Student: Which surface of the target does this minibinder cover?

Tutor: Mostly strands of Imm1, an immunity protein from Pseudonocardiaceae, where charged and aromatic side chains lie close together. The target sequence may be just one domain.

Student: Here is the target: MGDIRIRSWHGQKADSEVVEGASESQLRDAIDALDNKVTTEVTVDQADGSYLSIGGGAGRYHVSYGNSEDEYFTLQDESRSGGEEKLVTGGQLGVFDAASVVGKSLAVRAAATFLESGRLDDSLTWKES

And here is the 63-residue starting binder: MEFKYKDYIFELDRFIIFDGRKFYRAFGIPIGSDDKYLAFVTKDKDGKPKELYFNNFVKIDLN

Modelled complex:
């Protein structure tokens, strides 16, 4: 059982929407709203303090996981290699390794599994930081 | 966790690892306002706020 937060940014000012006990359909709609410009953060929060955060949008996403034991993981796309990509996450332009920028289908899979189970999808590749 | 600095209350919600360092994502809230502005905070060894990155990421040393 997880909550979703969707954040939009005007400069550094954040506006948030919260969906408590969100469905997978609501999660997909939230990820669809990410535009790599104004709406640049969707988070899924679990009661144990763990969270999964999706940034970017418009076909390119950064997915990270954190928990109360200070473990931090980032979703990887093994088919990407070399270089860096710029992506807006949480209202801030960032520079990311290309392998840590994924397409929508991987972002949705990772987020749906975390929403449903509170766990990382072990069929996907995660990099610990 | 919250702390006050100048005319803002800073509310921390989560962390990220950036360049091998732990940063707490936070929001600066002007006193008397509902508006939230992006900030990042680091903590010292005692868990107290040490660095504040706010207002287009201007670094403010809280010590």
């Amino acid at each position: 059982m997880g909550d979703i937060r969707i954040r939009s940014w005007h400069g550094q000012k954040a506006d948030s929407e919260v969906v408590e006990g969100a469905s997978e359909s609501q999660l997909r709609d939230a990820i669809d709203a990410l535009d790599n410009k104004v709406t640049t953060e969707v988070t899924v929060d679990q009661a144990d303090g763990s969270y999964l955060s999706i940034g970017g949008g418009a076909g390119r996403y950064h997915v990270s996981y954190g928990n109360s034991e200070d473990e931090y993981f980032t979703l990887q796309d093994e088919s990407r290699s070399g270089g860096e990509e710029k992506l807006v996450t949480g209202g801030q332009l960032g520079v990311f390794d290309a392998a840590s920028v994924v397409g929508k289908s991987l972002a949705v899979r990772a987020a749906a599994t975390f929403l449903e189970s509170g766990r990382l999808d072990d069929s996907l590749t995660w990099k610990e930081s | 966790m919250e702390f006050k600095y100048k005319d803002y209350i800073f509310e921390l919600d989560r962390f990220i690892i950036f360049d091998g360092r732990k940063f707490y994502r936070a929001f600066g809230i002007p006193i008397g306002s509902d508006d939230k502005y992006l900030a990042f905070v680091t903590k010292d060894k005692d868990g107290k706020p040490k660095e504040l990155y706010f207002n287009n990421f201007v670094k403010i040393d809280l010590n």

How are substitutions in the binder judged?

Tutor: Each round is compared with the template, the best design up to that point. Every structure and verdict on binding here is computed, and none is measured.

Student: What happens with R25K and F27Y, both in the binder's third strand?

Tutor: The pair underperforms in silico. K25 preserves the salt bridge that R25 makes with the target's E41. F27 lies against the target's R7, W9 and A14, whereas Y27 hydrogen-bonds to R7 and loses the other two. Thinner nonpolar contact may be the cost, but neither substitution is isolated.

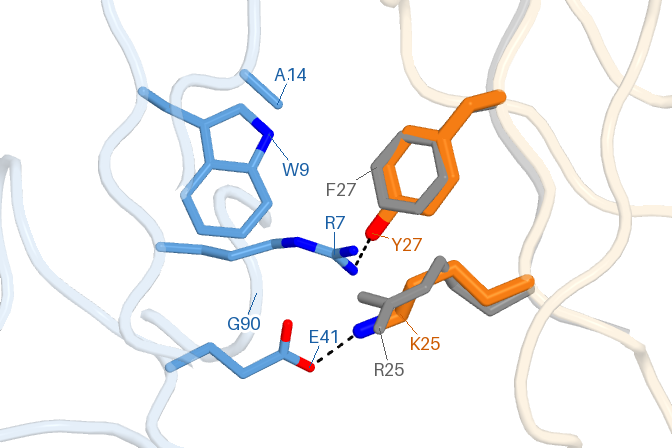
R25K and F27Y near the target's R7, W9, A14 and E41, with old side chains gray, new ones orange and target residues blue. Each close-up shows one of several predicted models, with close polar atoms joined by dashes; the text counts only contacts that most of the models share.

Student: And R25G with F27A?

Tutor: That is a far poorer predicted binder, with no reliable placement on the target. The side chains that reach the target's E41 and the patch around its W9 are both cut away, which plausibly removes an anchor.

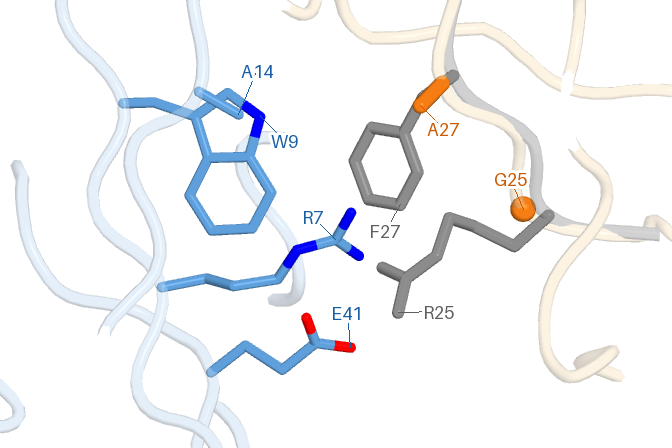
R25G and F27A with the target's R7, W9, A14 and E41.

Student: What about F15L, in the second strand?

Tutor: It outperforms the start in silico and becomes the template. Like phenylalanine, leucine touches the target's D70 and Y72 and makes a backbone hydrogen bond to Y51. Nearby, the binder's Y24 gains a hydrogen bond to the target's D70, and its R14 one to the target's S53. Any benefit may come from these adjusting neighbors.

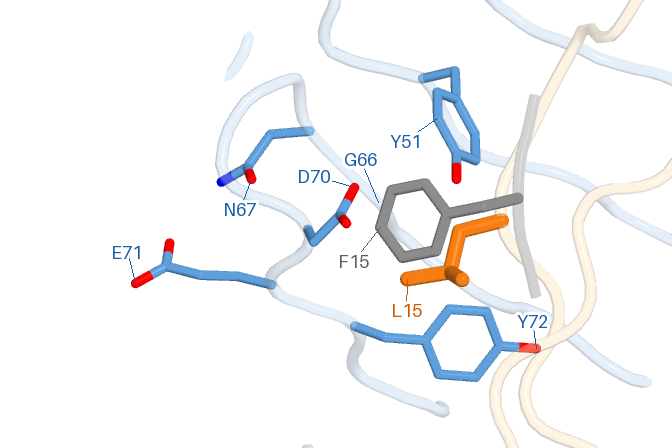
F15L beside the target's Y51, D70 and Y72.

Student: How does F27T fare?

Tutor: It underperforms badly in silico, and the model cannot settle on a complex. Threonine is short and polar, so it probably cannot cover the target's R7, W9 and A14 as the ring does. This time the loss traces to position 27 alone.

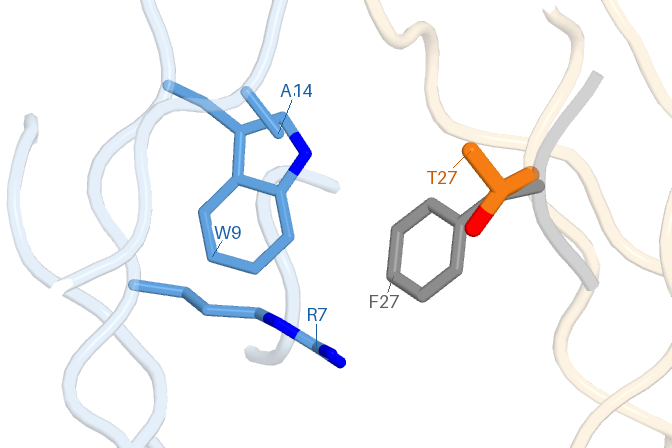
F27T facing the target's R7, W9 and A14.

Student: Suppose we combine R25N with F40Y, in the fourth strand.

Tutor: The result is a much poorer predicted binder whose position is uncertain. Asparagine lacks the charge for a salt bridge to the target's E41, while tyrosine adds a hydroxyl to the ring that rests on the target's Q92. Either could be responsible.

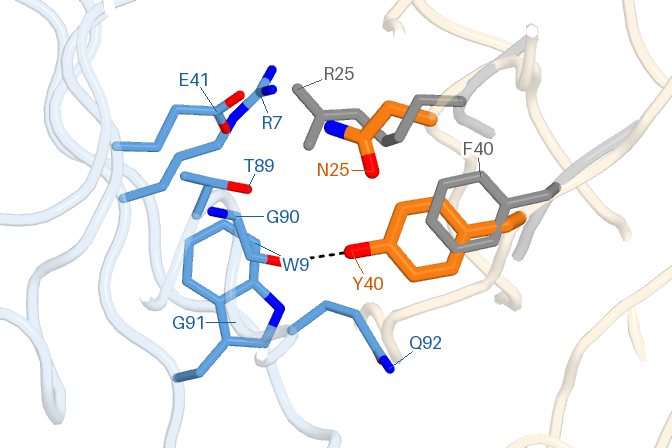
R25N and F40Y with the target's E41 and Q92 among the surrounding residues.

Student: What does L38Y do?

Tutor: In silico it underperforms by a wide margin, leaving no dependable binding mode. In the fourth strand, L38 nestles against the target's W9 and Q12, and its backbone hydrogen-bonds to that of Q12. Tyrosine may be too bulky for the space.

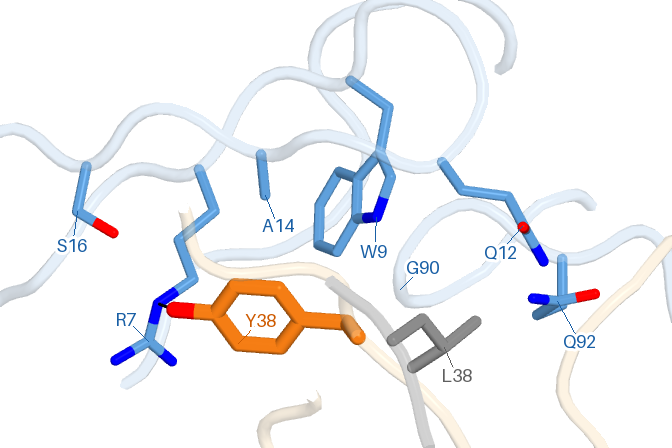
L38Y near the target's W9, Q12, G90 and Q92.

Student: And I17F together with L38I?

Tutor: They make a poorer predicted binder. I38 retains leucine's contacts. F17, in the second strand, still touches the target's Y72 and S129 and adds a backbone hydrogen bond to Y72. Elsewhere, the binder's D13 loses its salt bridge to the target's R7, but the contacts give no clear explanation.

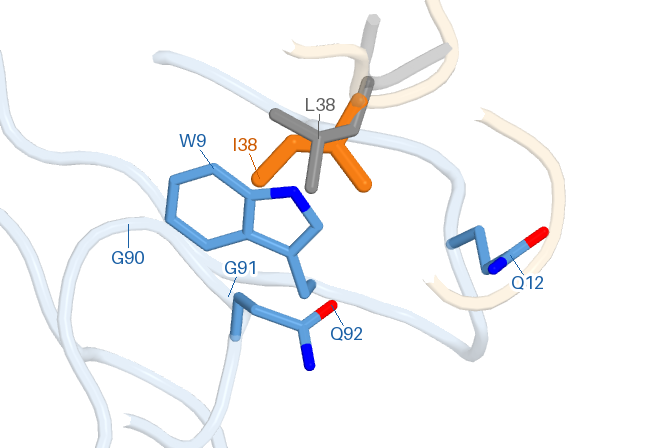
L38I beside the target's W9, Q12 and Q92.

Student: What comes of K36F, in a loop, with L38S?

Tutor: This design underperforms heavily in silico. Position 36 keeps its backbone bond to the target's A14, and the new ring meets A14 and D15. S38 still touches the target's W9 and hydrogen-bonds to the backbone of G90, but its side chain no longer rests against Q12. Losing leucine's bulk may outweigh these additions, though the two effects cannot be separated.

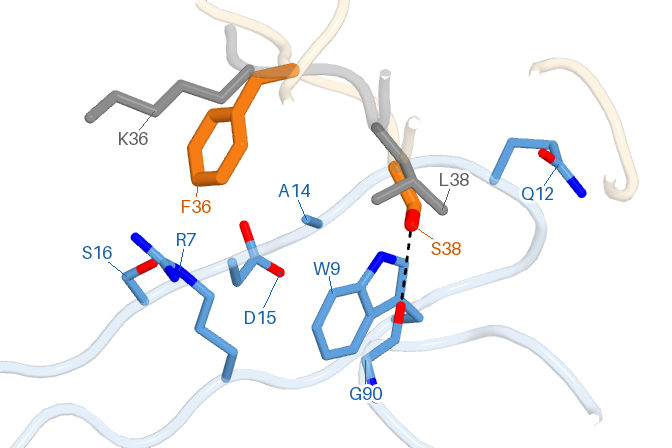
K36F and L38S with the target's W9, Q12, A14, D15 and G90.

Student: How about the loop substitutions K6E and D19Q?

Tutor: Together they give a better predicted binder, and both enter the template. Neither position contacts the target consistently, before or after. The binder's N56 gains a hydrogen bond to the target's Q12, while its D13 loses the salt bridge to the target's R7. The effect may be indirect, and neither substitution can claim it alone.

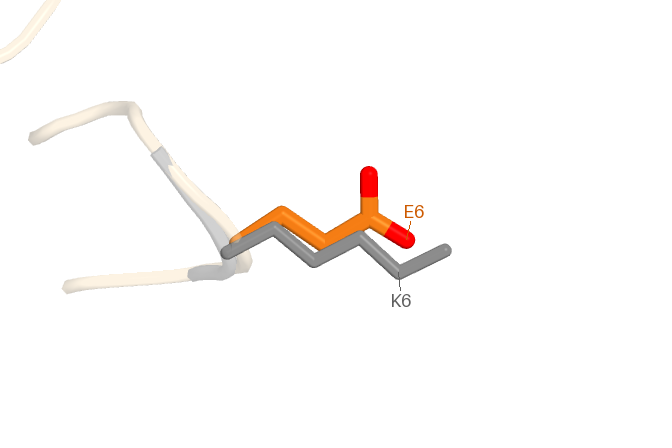
K6E, with no target residue close enough to be drawn.

Student: What about R25P with N56E?

Tutor: That yields a far poorer predicted binder, with no trustworthy arrangement of the two chains. Proline removes the charge that pairs with the target's E41 and tends to disrupt strands. Glutamate also replaces the loop asparagine bonded to the target's Q12, so there are several possible causes.

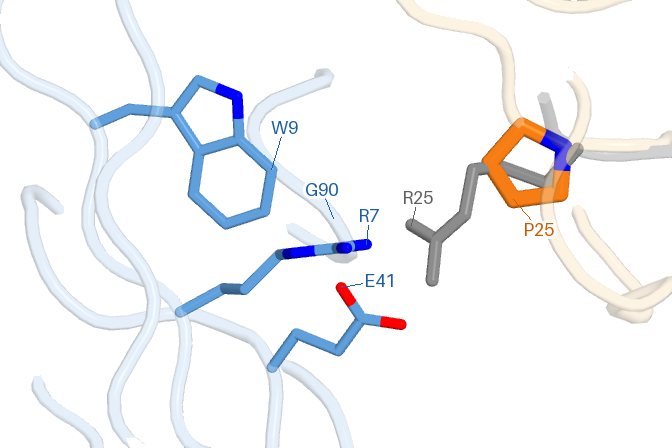
R25P near the target's R7, W9 and E41.

Student: How does L15N compare?

Tutor: It underperforms the template in silico. The backbone bond to the target's Y51 survives, but asparagine trades leucine's close fit against D70 and Y72 for a hydrogen bond to D70. This suggests that nonpolar bulk is worth more here than a polar link.

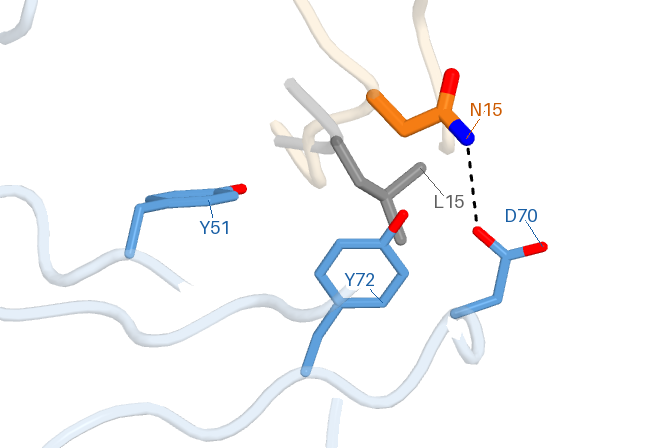
L15N with the target's Y51, D70 and Y72.

Student: And L15F, which restores the starting residue?

Tutor: It outperforms leucine in silico and is carried forward. F15 keeps the backbone bond to the target's Y51 and the contact with D70, though not with Y72. The binder's I17 and Q19 gain hydrogen bonds involving the target's Y72 and V95, and its L38 reaches the target's G91. The opposite swap was favored before E6 and Q19 arrived, so the preference may depend on context. Contacts at position 15 do not explain the reversal.

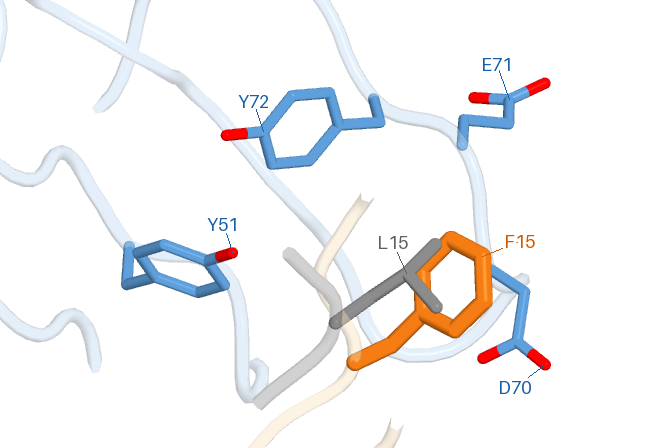
L15F with the target's Y51, D70 and Y72.

Student: What happens with L38Q?

Tutor: Glutamine makes it a poorer predicted binder. In this template, leucine touches the target's W9, G91 and Q92. Glutamine keeps W9 and the backbone bond to Q12, but exchanges the other two for a hydrogen bond to the backbone of G90. That bond apparently cannot make up for leucine's nonpolar fit.

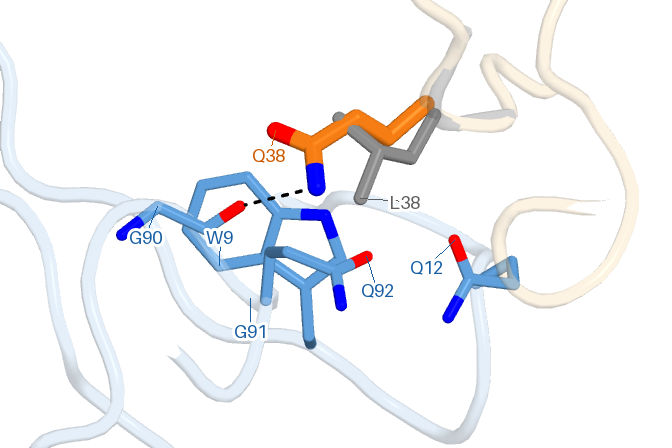
L38Q among the target's W9, Q12, G90, G91 and Q92.

Student: What if Y37Q accompanies L38Q?

Tutor: Then the design underperforms severely in silico. Y37 spans the target's Q12 and K13, while Q37 reaches only Q12. Q38 keeps just its bond to the target's G90, and both it and the binder's F27 lose touch with the target's W9. Since L38Q alone costs less, the tyrosine probably helps hold this edge in place.

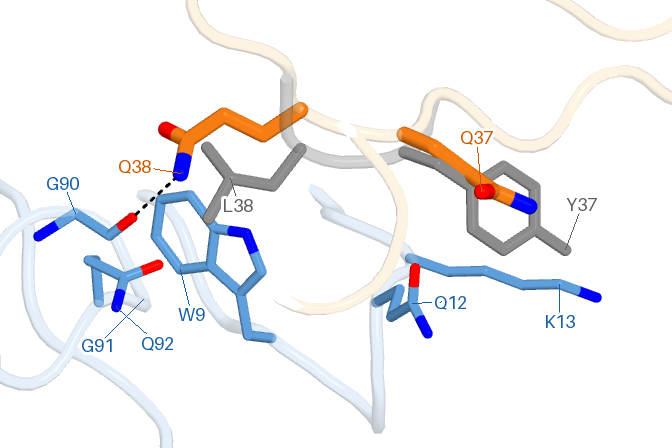
Y37Q and L38Q near the target's W9, Q12, K13 and G90.

Student: How does F15V do?

Tutor: It is a much poorer predicted binder, although valine keeps the backbone bond to the target's Y51 and the contact with D70. The losses lie elsewhere: the binder's Q19, Y37 and L38 let go of the target's V95, Q12 and G91, respectively. A short, branched side chain may seat the strand differently, so being nonpolar seems insufficient.

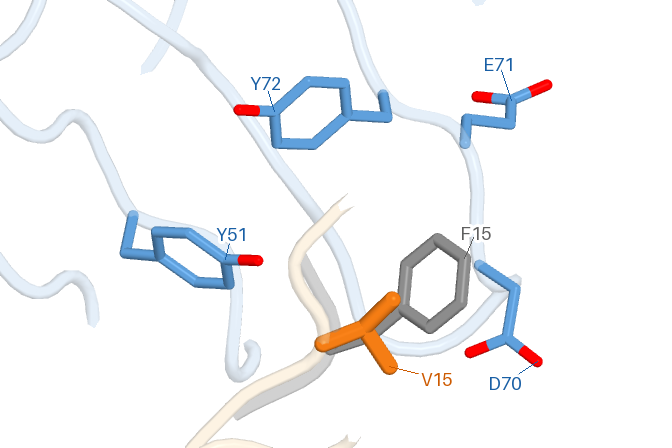
F15V beside the target's Y51, D70 and Y72.

Student: And F40P?

Tutor: Proline underperforms drastically in silico, and no convincing complex emerges. It removes the ring that lies on the target's Q92, along with a backbone NH in the fourth strand. The damage could be to the contact, the fold or both.

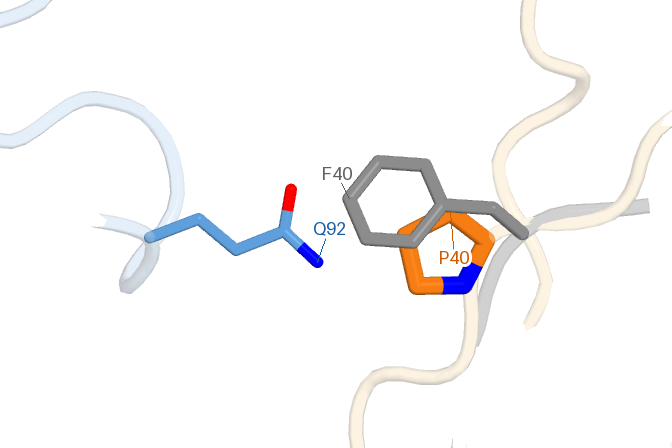
F40P next to the target's Q92.

Student: What about R14I, in the second strand?

Tutor: The design becomes a far poorer predicted binder. R14 sits close to the target's like-charged R5 and R7, but it forms a salt bridge with D45 and leans on Y51. Isoleucine keeps only the Y51 contact, and the binder's F18 also comes away from the target's Q92 and G94. The bridge appears to be worth the nearby repulsion.

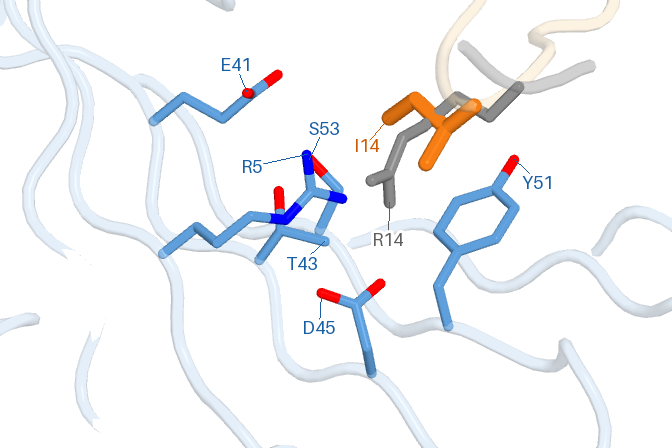
R14I with the target's R5, D45 and Y51.

Student: What does R25E do?

Tutor: It underperforms markedly in silico. Arginine pairs with the target's E41 despite the nearby R7, whereas glutamate puts a negative charge beside E41. The binder's R14 also switches its salt bridge from the target's D45 to E41. Reversing the charge seems to upset the wider network.

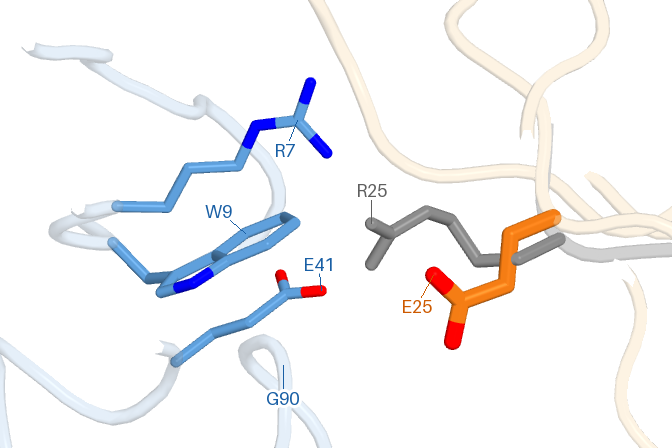
R25E near the target's R7, W9 and E41.

Student: Which design is best overall?

Tutor: The template produced by L15F. It is a far better predicted binder than the start, with a confidently modelled interface, yet it differs only by K6E and D19Q: MEFKYEDYIFELDRFIIFQGRKFYRAFGIPIGSDDKYLAFVTKDKDGKPKELYFNNFVKIDLN

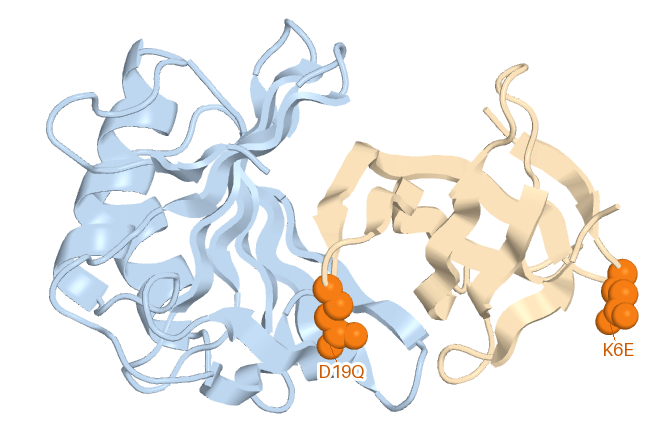
The final complex, with the target pale blue, the binder pale orange and the side chains that differ from the start as orange spheres.

Student: So what does this target want from a binder?

Tutor: The predictions favor arginine at binder positions 14 and 25, facing the target's D45 and E41. They also favor nonpolar cover around the target's W9, with phenylalanine at binder position 27 and leucine at 38. Beside these, the binder's Y37 lies along the target's Q12 and K13, and its F40 against the target's Q92.

Binder position 15, by the target's D70, does best with a sizeable hydrophobic residue, which is phenylalanine in the final context. Backbone hydrogen bonds from binder positions 15, 17, 36 and 38 secure the modelled interface. E6 and Q19 are favored as a pair, for reasons that remain unclear.

The predictions argue against removing the charge at binder position 14 or reversing it at 25, against a small polar residue at 27, valine or asparagine at 15, tyrosine or glutamine at 38, and proline at 40. At positions 15 and 38, trading a snug nonpolar fit for a new hydrogen bond gives a poorer predicted binder.